Engineer: How does a small helical protein grip a surface where greasy side chains lie among charged and polar ones?

Analyst: It has to cover the hydrophobic patches without stranding the polar groups beside them. That is the problem on the ribonuclease VapC12 from Actinomycetes, at a largely helical site. Every structure and binding effect here is a computational judgment of a modelled interface, not a measurement.

Engineer: The target sequence is: MIVLDASAAVELMLTTPAGAAVARRLRGETVHAPAHFDVEVIGAIRQAVVRQLISDHEGLVVVVNFLSLPVRRWPLKPFTQRAYQLRSTHTVADGAYVALAEGLGVPLITCDGRLAQSHGHNAEIELVA

The starting minibinder, with 89 residues, is: MSEEEEREEAQAKLRALLDAMMDMFEEEAAEMKSEEELEAYAEKAFEKFRQYVEIQLIFNDPKVLEDIIKAYKKRLKRILEEAAEKRRR

The two are predicted to dock like this:
Amino acid sequence: MIVLDASAAVELMLTTPAGAAVARRLRGETVHAPAHFDVEVIGAIRQAVVRQLISDHEGLVVVVNFLSLPVRRWPLKPFTQRAYQLRSTHTVADGAYVALAEGLGVPLITCDGRLAQSHGHNAEIELVA
Amino acid sequence: MSEEEEREEAQAKLRALLDAMMDMFEEEAAEMKSEEELEAYAEKAFEKFRQYVEIQLIFNDPKVLEDIIKAYKKRLKRILEEAAEKRRR
Repeated sequence: MIVLDASAAVELMLTTPAGAAVARRLRGETVHAPAHFDVEVIGAIRQAVVRQLISDHEGLVVVVNFLSLPVRRWPLKPFTQRAYQLRSTHTVADGAYVALAEGLGVPLITCDGRLAQSHGHNAEIELVA
Repeated sequence: MSEEEEREEAQAKLRALLDAMMDMFEEEAAEMKSEEELEAYAEKAFEKFRQYVEIQLIFNDPKVLEDIIKAYKKRLKRILEEAAEKRRR
């Protein structure tokens, strides 16, 4: 059981070298994410199309493939107070991932080095490169 | 949710992926000028499809994915045969 953030999900969905490492890390795991996860990932896929890393048609394929993944989404409300408490070192968006990982007692999987090096919380944050 | 319901949901999601991949292939294939160009593109398109299906292997039984791969190959073969037929006229 793990919490997956948008950075790692994007690497996975775009089949990058880091994405291959994410795929290996997720094998055999149940995957959890807070509710804003989808907007963040789809927004990043859109940016990949805008930046011409993938075609417009391919962007749609990537979105469909992403939405087919068995990820359990969690409503934000139970984690909002904790995310706000983390505001001195985390964005509210990142704080919600940390709060979910703390609440479930499971690792947060990320490709974001800043998030992985963060302090002031009780979550285990695992950097995948 | 029962195991059968989970399998049916997975099949429906994988069907959506197949449909999206085939829509992409059909739109781009319509721009191809020769049978050789179409066959070369079809090979690249299948390799891309395989890459996206591999992401699903993290979560799905490989046997579930075999049916989707077979469906893609069958539809691709039909498109290539139709294109070859059209060019002989």

The first candidate has K to E at position 74, in the binder's third helix. What does the lysine touch?

Analyst: Nothing consistently on the target. The prediction is essentially unchanged, and the parent sequence stays. E74 also lacks steady contact, which probably explains why the charge reversal is tolerated.

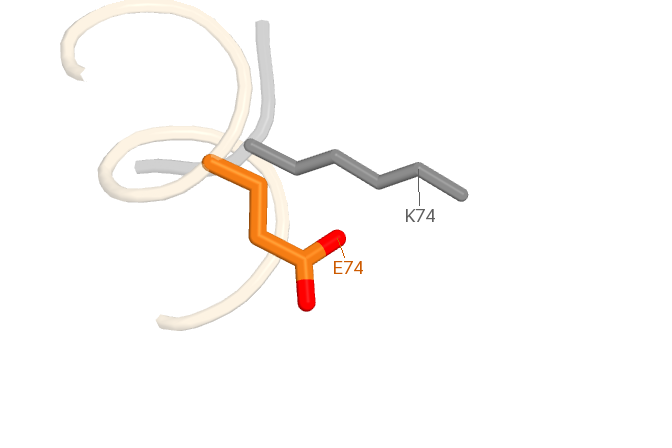
K to E at position 74, with the old side chain gray and the new one orange; target residues, blue in these close-ups, are too distant to appear. Each close-up shows one of several predicted models, with close polar atoms joined by dashes; the description keeps to bonds found in a majority of the models.

Engineer: What about M to R at position 24 with E to R at position 28, in the first helix?

Analyst: M24 lies against the target's H57, E58 and V61, while E28 grazes its S55 and H57. The pair is predicted to impair binding severely and is dropped. No reliable pose emerges. Losing methionine's packing may matter, but neither replacement is isolated.

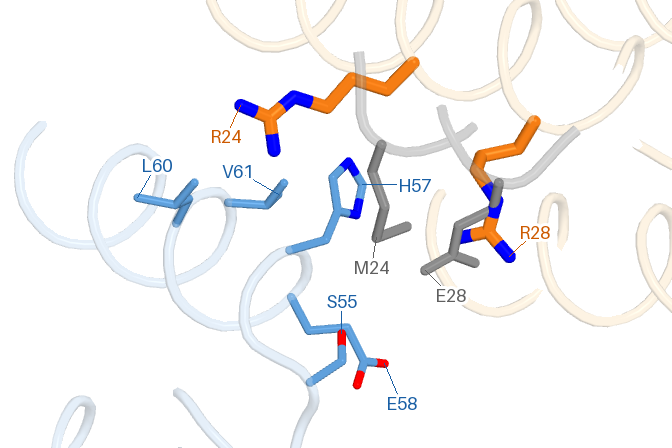
M to R at position 24 and E to R at position 28, near target S55, H57, E58, L60 and V61.

Engineer: And M to D at position 21?

Analyst: M21 rests on target V61. This candidate comes out behind in the prediction and is set aside. D21 only brushes H57 and V61, and binder L17 and A20 lose their packing. A short, charged side chain is probably poor cover for valine.

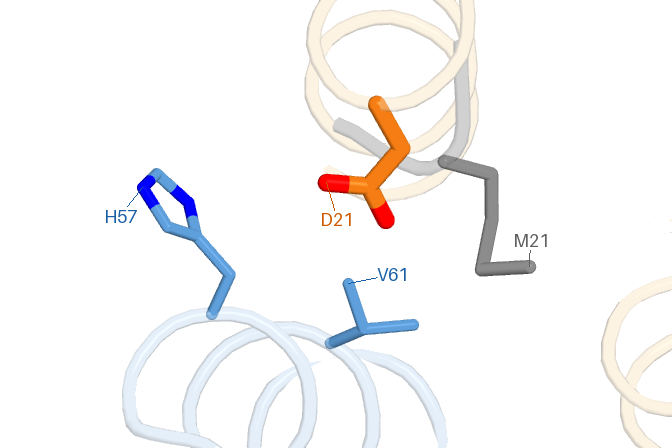
M to D at position 21 near target H57 and V61, with the old binder laid onto the new pose.

Engineer: Suppose we take E to D at position 28.

Analyst: E28 only skims target S55 and H57. The modelled interface holds level, so the parent sequence remains. D28 hydrogen-bonds to H57, suggesting that either acid fits this polar edge.

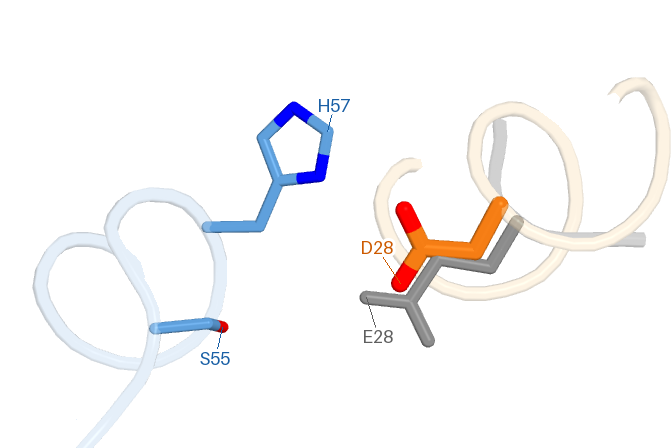
E to D at position 28, beside target S55 and H57.

Engineer: How about E to H at position 27 with Y to R at position 52?

Analyst: E27 packs against target H57 and hydrogen-bonds to it. Y52, in the second helix, lies over the target's E58, V61 and V62, with a hydrogen bond to E58 and a backbone one involving N65. The modelled interface improves greatly, and this becomes the parent sequence.

H27 keeps the H57 packing. R52 lies along V61 and N65, hydrogen-bonding to N65 and the backbone of target M13. Binder Q51 gains contact with T15, while A20 loses its packing and Q56 its bond to the N65 backbone. Arginine's reach may help, but this candidate cannot divide the credit.

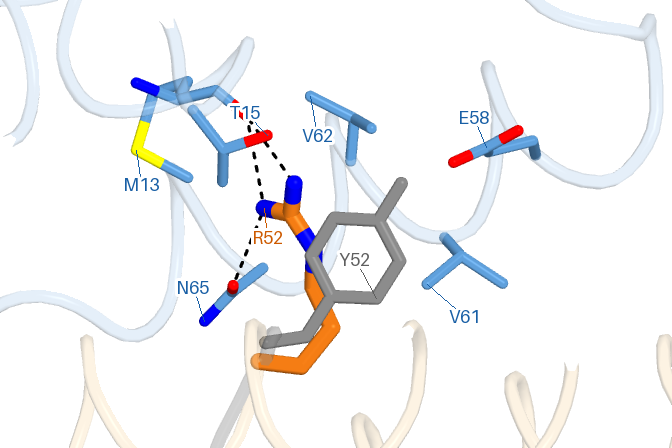
Y to R at position 52, among target M13, T15, E58, V61, V62 and N65.

Engineer: What follows from A to G at position 16 with F to N at position 59?

Analyst: A16 hardly reaches target V64, whereas F59 sits on V31, L69 and P70. The calculation disfavors the pair, and it is not kept. G16 stays marginal, and N59 trades hydrophobic packing for hydrogen bonds to the target backbone at G28 and E29. Losing the ring could be costly, though glycine may also loosen the helix.

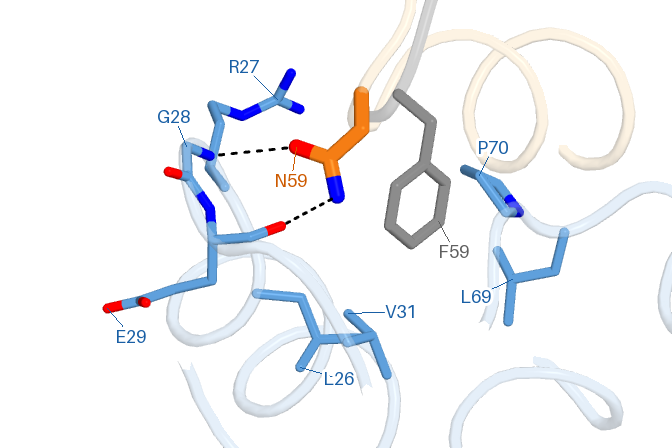
F to N at position 59, near target L26, R27, G28, E29, V31, L69 and P70.

Engineer: What if we go back with H to E at position 27, keeping R52?

Analyst: H27 leans on target H57. The reversal comes out far behind in the prediction, so histidine stays. E27 regains its hydrogen bond to H57, and binder E28 makes one too, but Q51 leaves T15. This isolates H27 as important alongside R52. The contacts don't clearly say why, though removing an acid near target E58 might help.

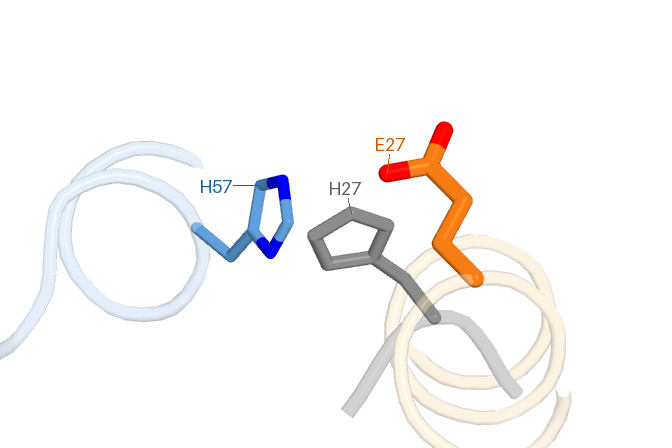
H to E at position 27, beside target H57.

Engineer: And R to D at position 52?

Analyst: R52 bridges the target's M13 backbone and N65 while covering V61. Predicted binding is sharply impaired, and arginine is retained. D52 scarcely reaches V61 and N65, and the salt bridge between binder K48 and target E58 disappears. Aspartate is probably too short, and its charge may be unwelcome near E58.

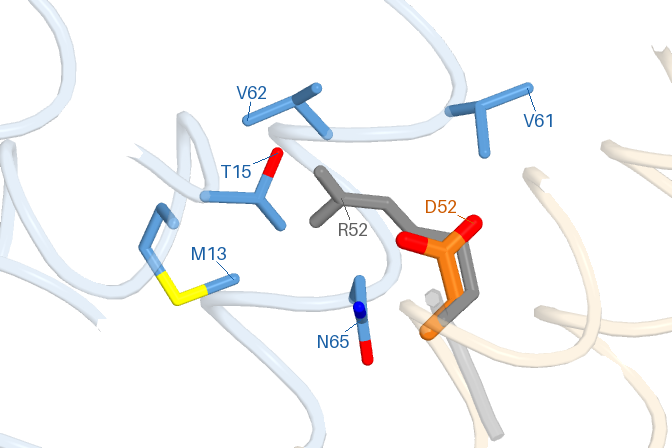
R to D at position 52, near target M13, T15, V61, V62 and N65.

Engineer: How does M to K at position 21 fare?

Analyst: Again the methionine covers target V61. The calculation strongly disfavors lysine, which is discarded. The binder has no dependable placement. With both charges faring poorly, this position seems to need a nonpolar side chain.

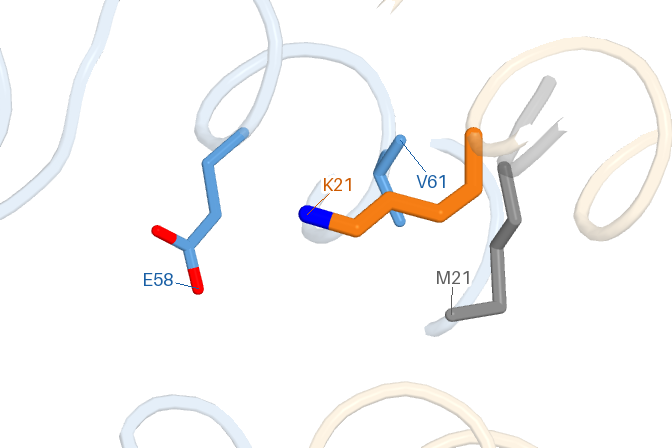
M to K at position 21 near target E58 and V61, with the variant laid onto the earlier design's pose.

Engineer: Consider R to V at position 52 with F to V at position 59.

Analyst: R52 engages target M13, V61 and N65, and F59 covers V31, L69 and P70. The modelled interface deteriorates badly, so neither carries forward. The pose is too uncertain to read. Valine offers less reach at both positions and suits helices poorly, but the blame cannot be apportioned.

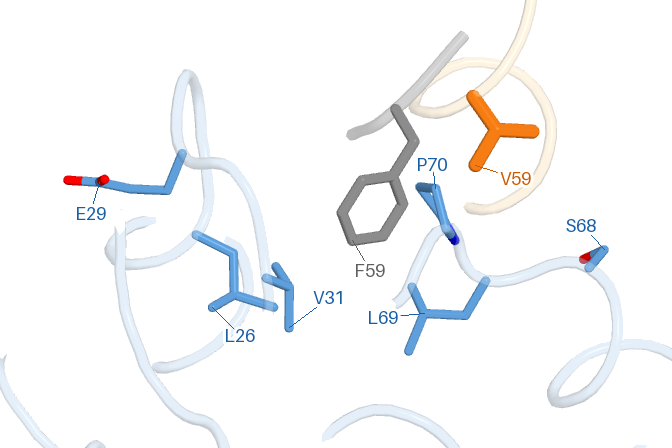
F to V at position 59, near target L26, E29, V31, S68, L69 and P70.

Engineer: What about E to L at position 28?

Analyst: In the current parent sequence, E28 hydrogen-bonds to target S55. Leucine is predicted to impair binding greatly and is left out. No convincing pose remains. Since aspartate is tolerated in the starting design, this edge may want an acidic hydrogen-bond acceptor.

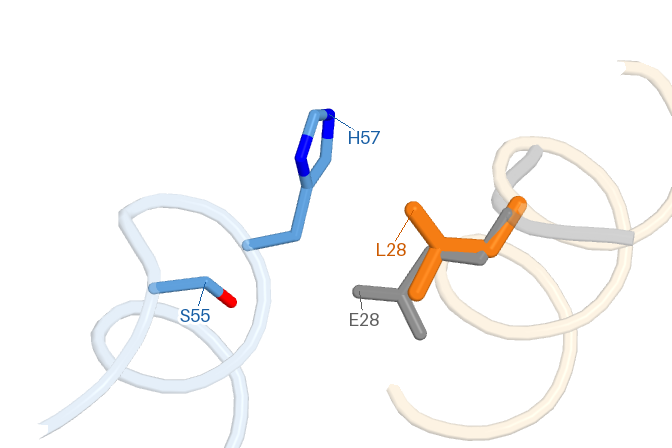
E to L at position 28, beside target S55 and H57.

Engineer: And E to K at position 3?

Analyst: E3, at the start of the first helix, has no lasting target contact. The candidate comes out ahead in the prediction and becomes the parent sequence. K3 has none either, so contacts don't explain the gain. A shift in the binder's overall charge is one possibility.

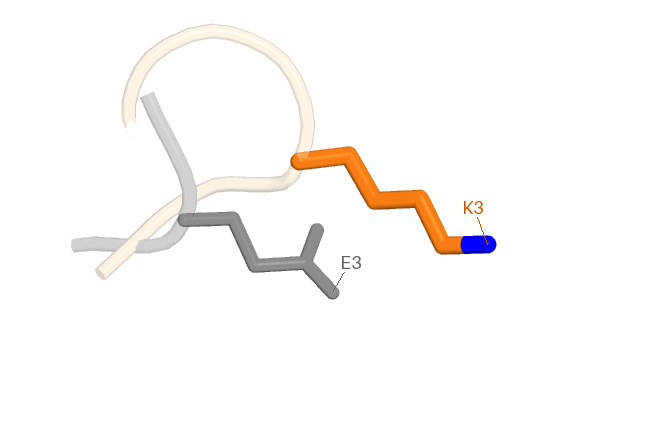
E to K at position 3, with no target residue close enough to draw.

Engineer: What does R to K at position 75 do?

Analyst: R75, in the third helix, makes no stable contact with the target. The calculation is about indifferent, and arginine stays. K75 keeps the charge and likewise has no steady partner.

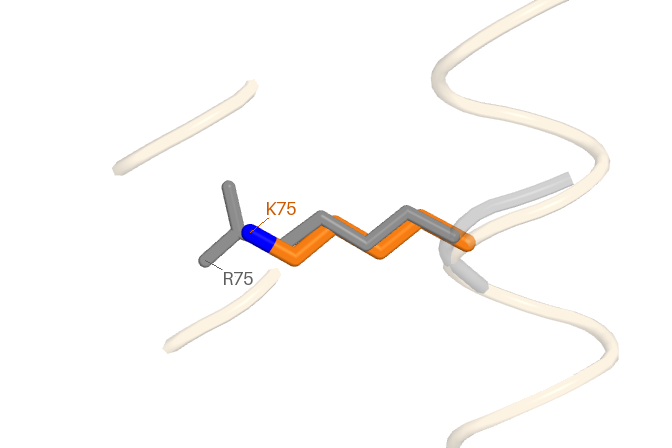
R to K at position 75, with no target residue near enough to show.

Engineer: How about R to H at position 52?

Analyst: The arginine bonds to the target's M13 backbone and N65 and lies on V61. The two come out roughly even in the prediction, leaving the parent sequence in place. H52 covers V61, hydrogen-bonds to E58 and makes a backbone bond involving N65, much as tyrosine does. Binder K13 and Q51 add hydrogen bonds to the S68 backbone and T15. Apparently, different polar networks can serve here.

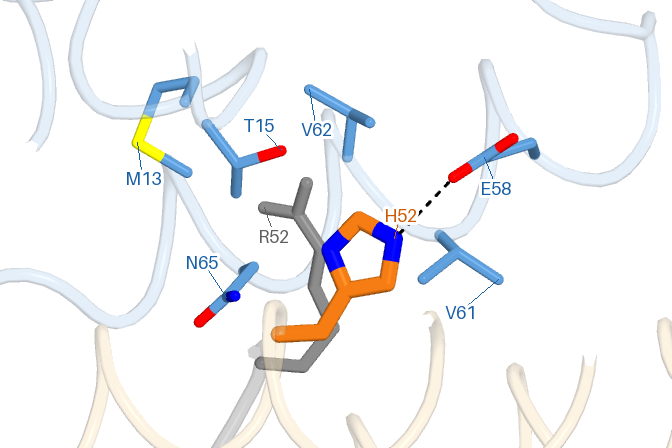
R to H at position 52, among target M13, T15, E58, V61, V62 and N65.

Engineer: And I to M at position 55, in the second helix?

Analyst: I55 nestles against target L12, M13 and L69. The modelled interface deteriorates markedly, so isoleucine remains. No trustworthy pose appears. Both residues are hydrophobic, which suggests that isoleucine's compact, branched shape matters.

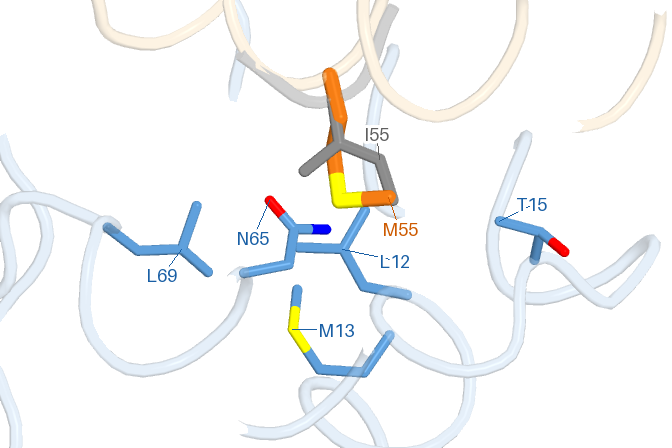
I to M at position 55, near target L12, M13, T15, N65 and L69.

Engineer: What happens with L to F at position 57?

Analyst: Binder L57 just grazes target R27. The replacement is heavily disfavored by the calculation and is not adopted. F57 does pack against R27, but binder Q51 loses T15. The larger ring may shift the helix, though the contacts leave so large an effect unexplained.

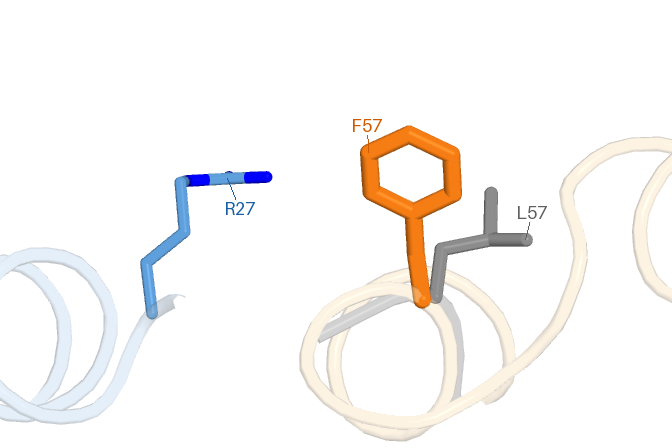
L to F at position 57, beside target R27.

Engineer: And A to K at position 20?

Analyst: A20 makes only glancing contact with target V61. Predicted binding hardly moves, and alanine stays. K20 packs against V61, perhaps using its carbon chain while its charge remains in water.

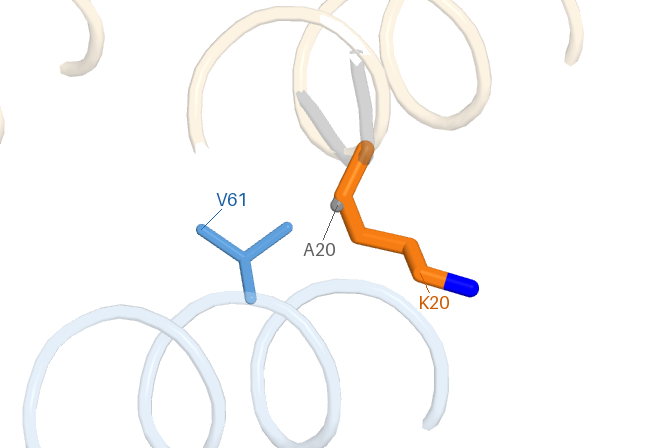
A to K at position 20, beside target V61.

Engineer: Which design is best overall?

Analyst: The one carrying E to K at position 3, E to H at position 27 and Y to R at position 52. It comes out far ahead of the start in the prediction, with a confidently modelled interface.

Its sequence is: MSKEEEREEAQAKLRALLDAMMDMFEHEAAEMKSEEELEAYAEKAFEKFRQRVEIQLIFNDPKVLEDIIKAYKKRLKRILEEAAEKRRR

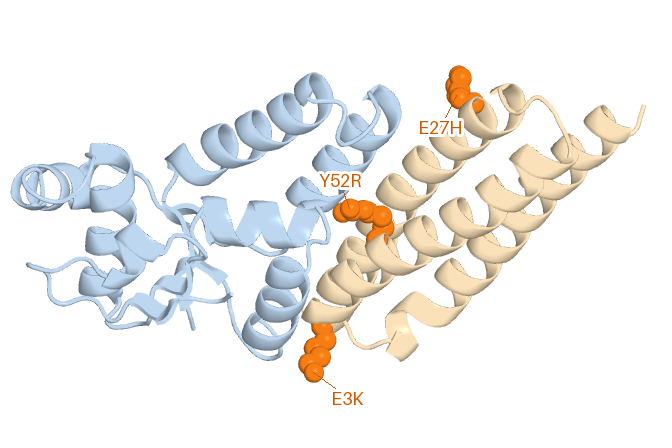
The final complex, with the target pale blue, the binder pale orange and side chains that differ from the start as orange spheres.

Engineer: So what does this target want from a binder?

Analyst: The predictions favor two helices presenting well-fitted hydrophobic side chains. Binder M21 and M24 cover target V61, I55 fits against L12, M13 and L69, and F59 covers V31, L69 and P70. The evidence is direct for positions 21 and 55, but comes only from paired replacements for 24 and 59. Binder L17 and I58 extend that surface, though neither is varied.

Around it, the predictions favor histidine at binder position 27 against target H57, an acid at 28, and arginine or histidine at 52, able to cover V61 while hydrogen-bonding nearby. Binder K48 pairs with target E58, and lysine at 3 is favored without a clear structural reason.

They argue against charge at 21, leucine at 28, aspartate at 52, methionine at 55 and phenylalanine at 57. An added contact alone is no reason to expect better binding.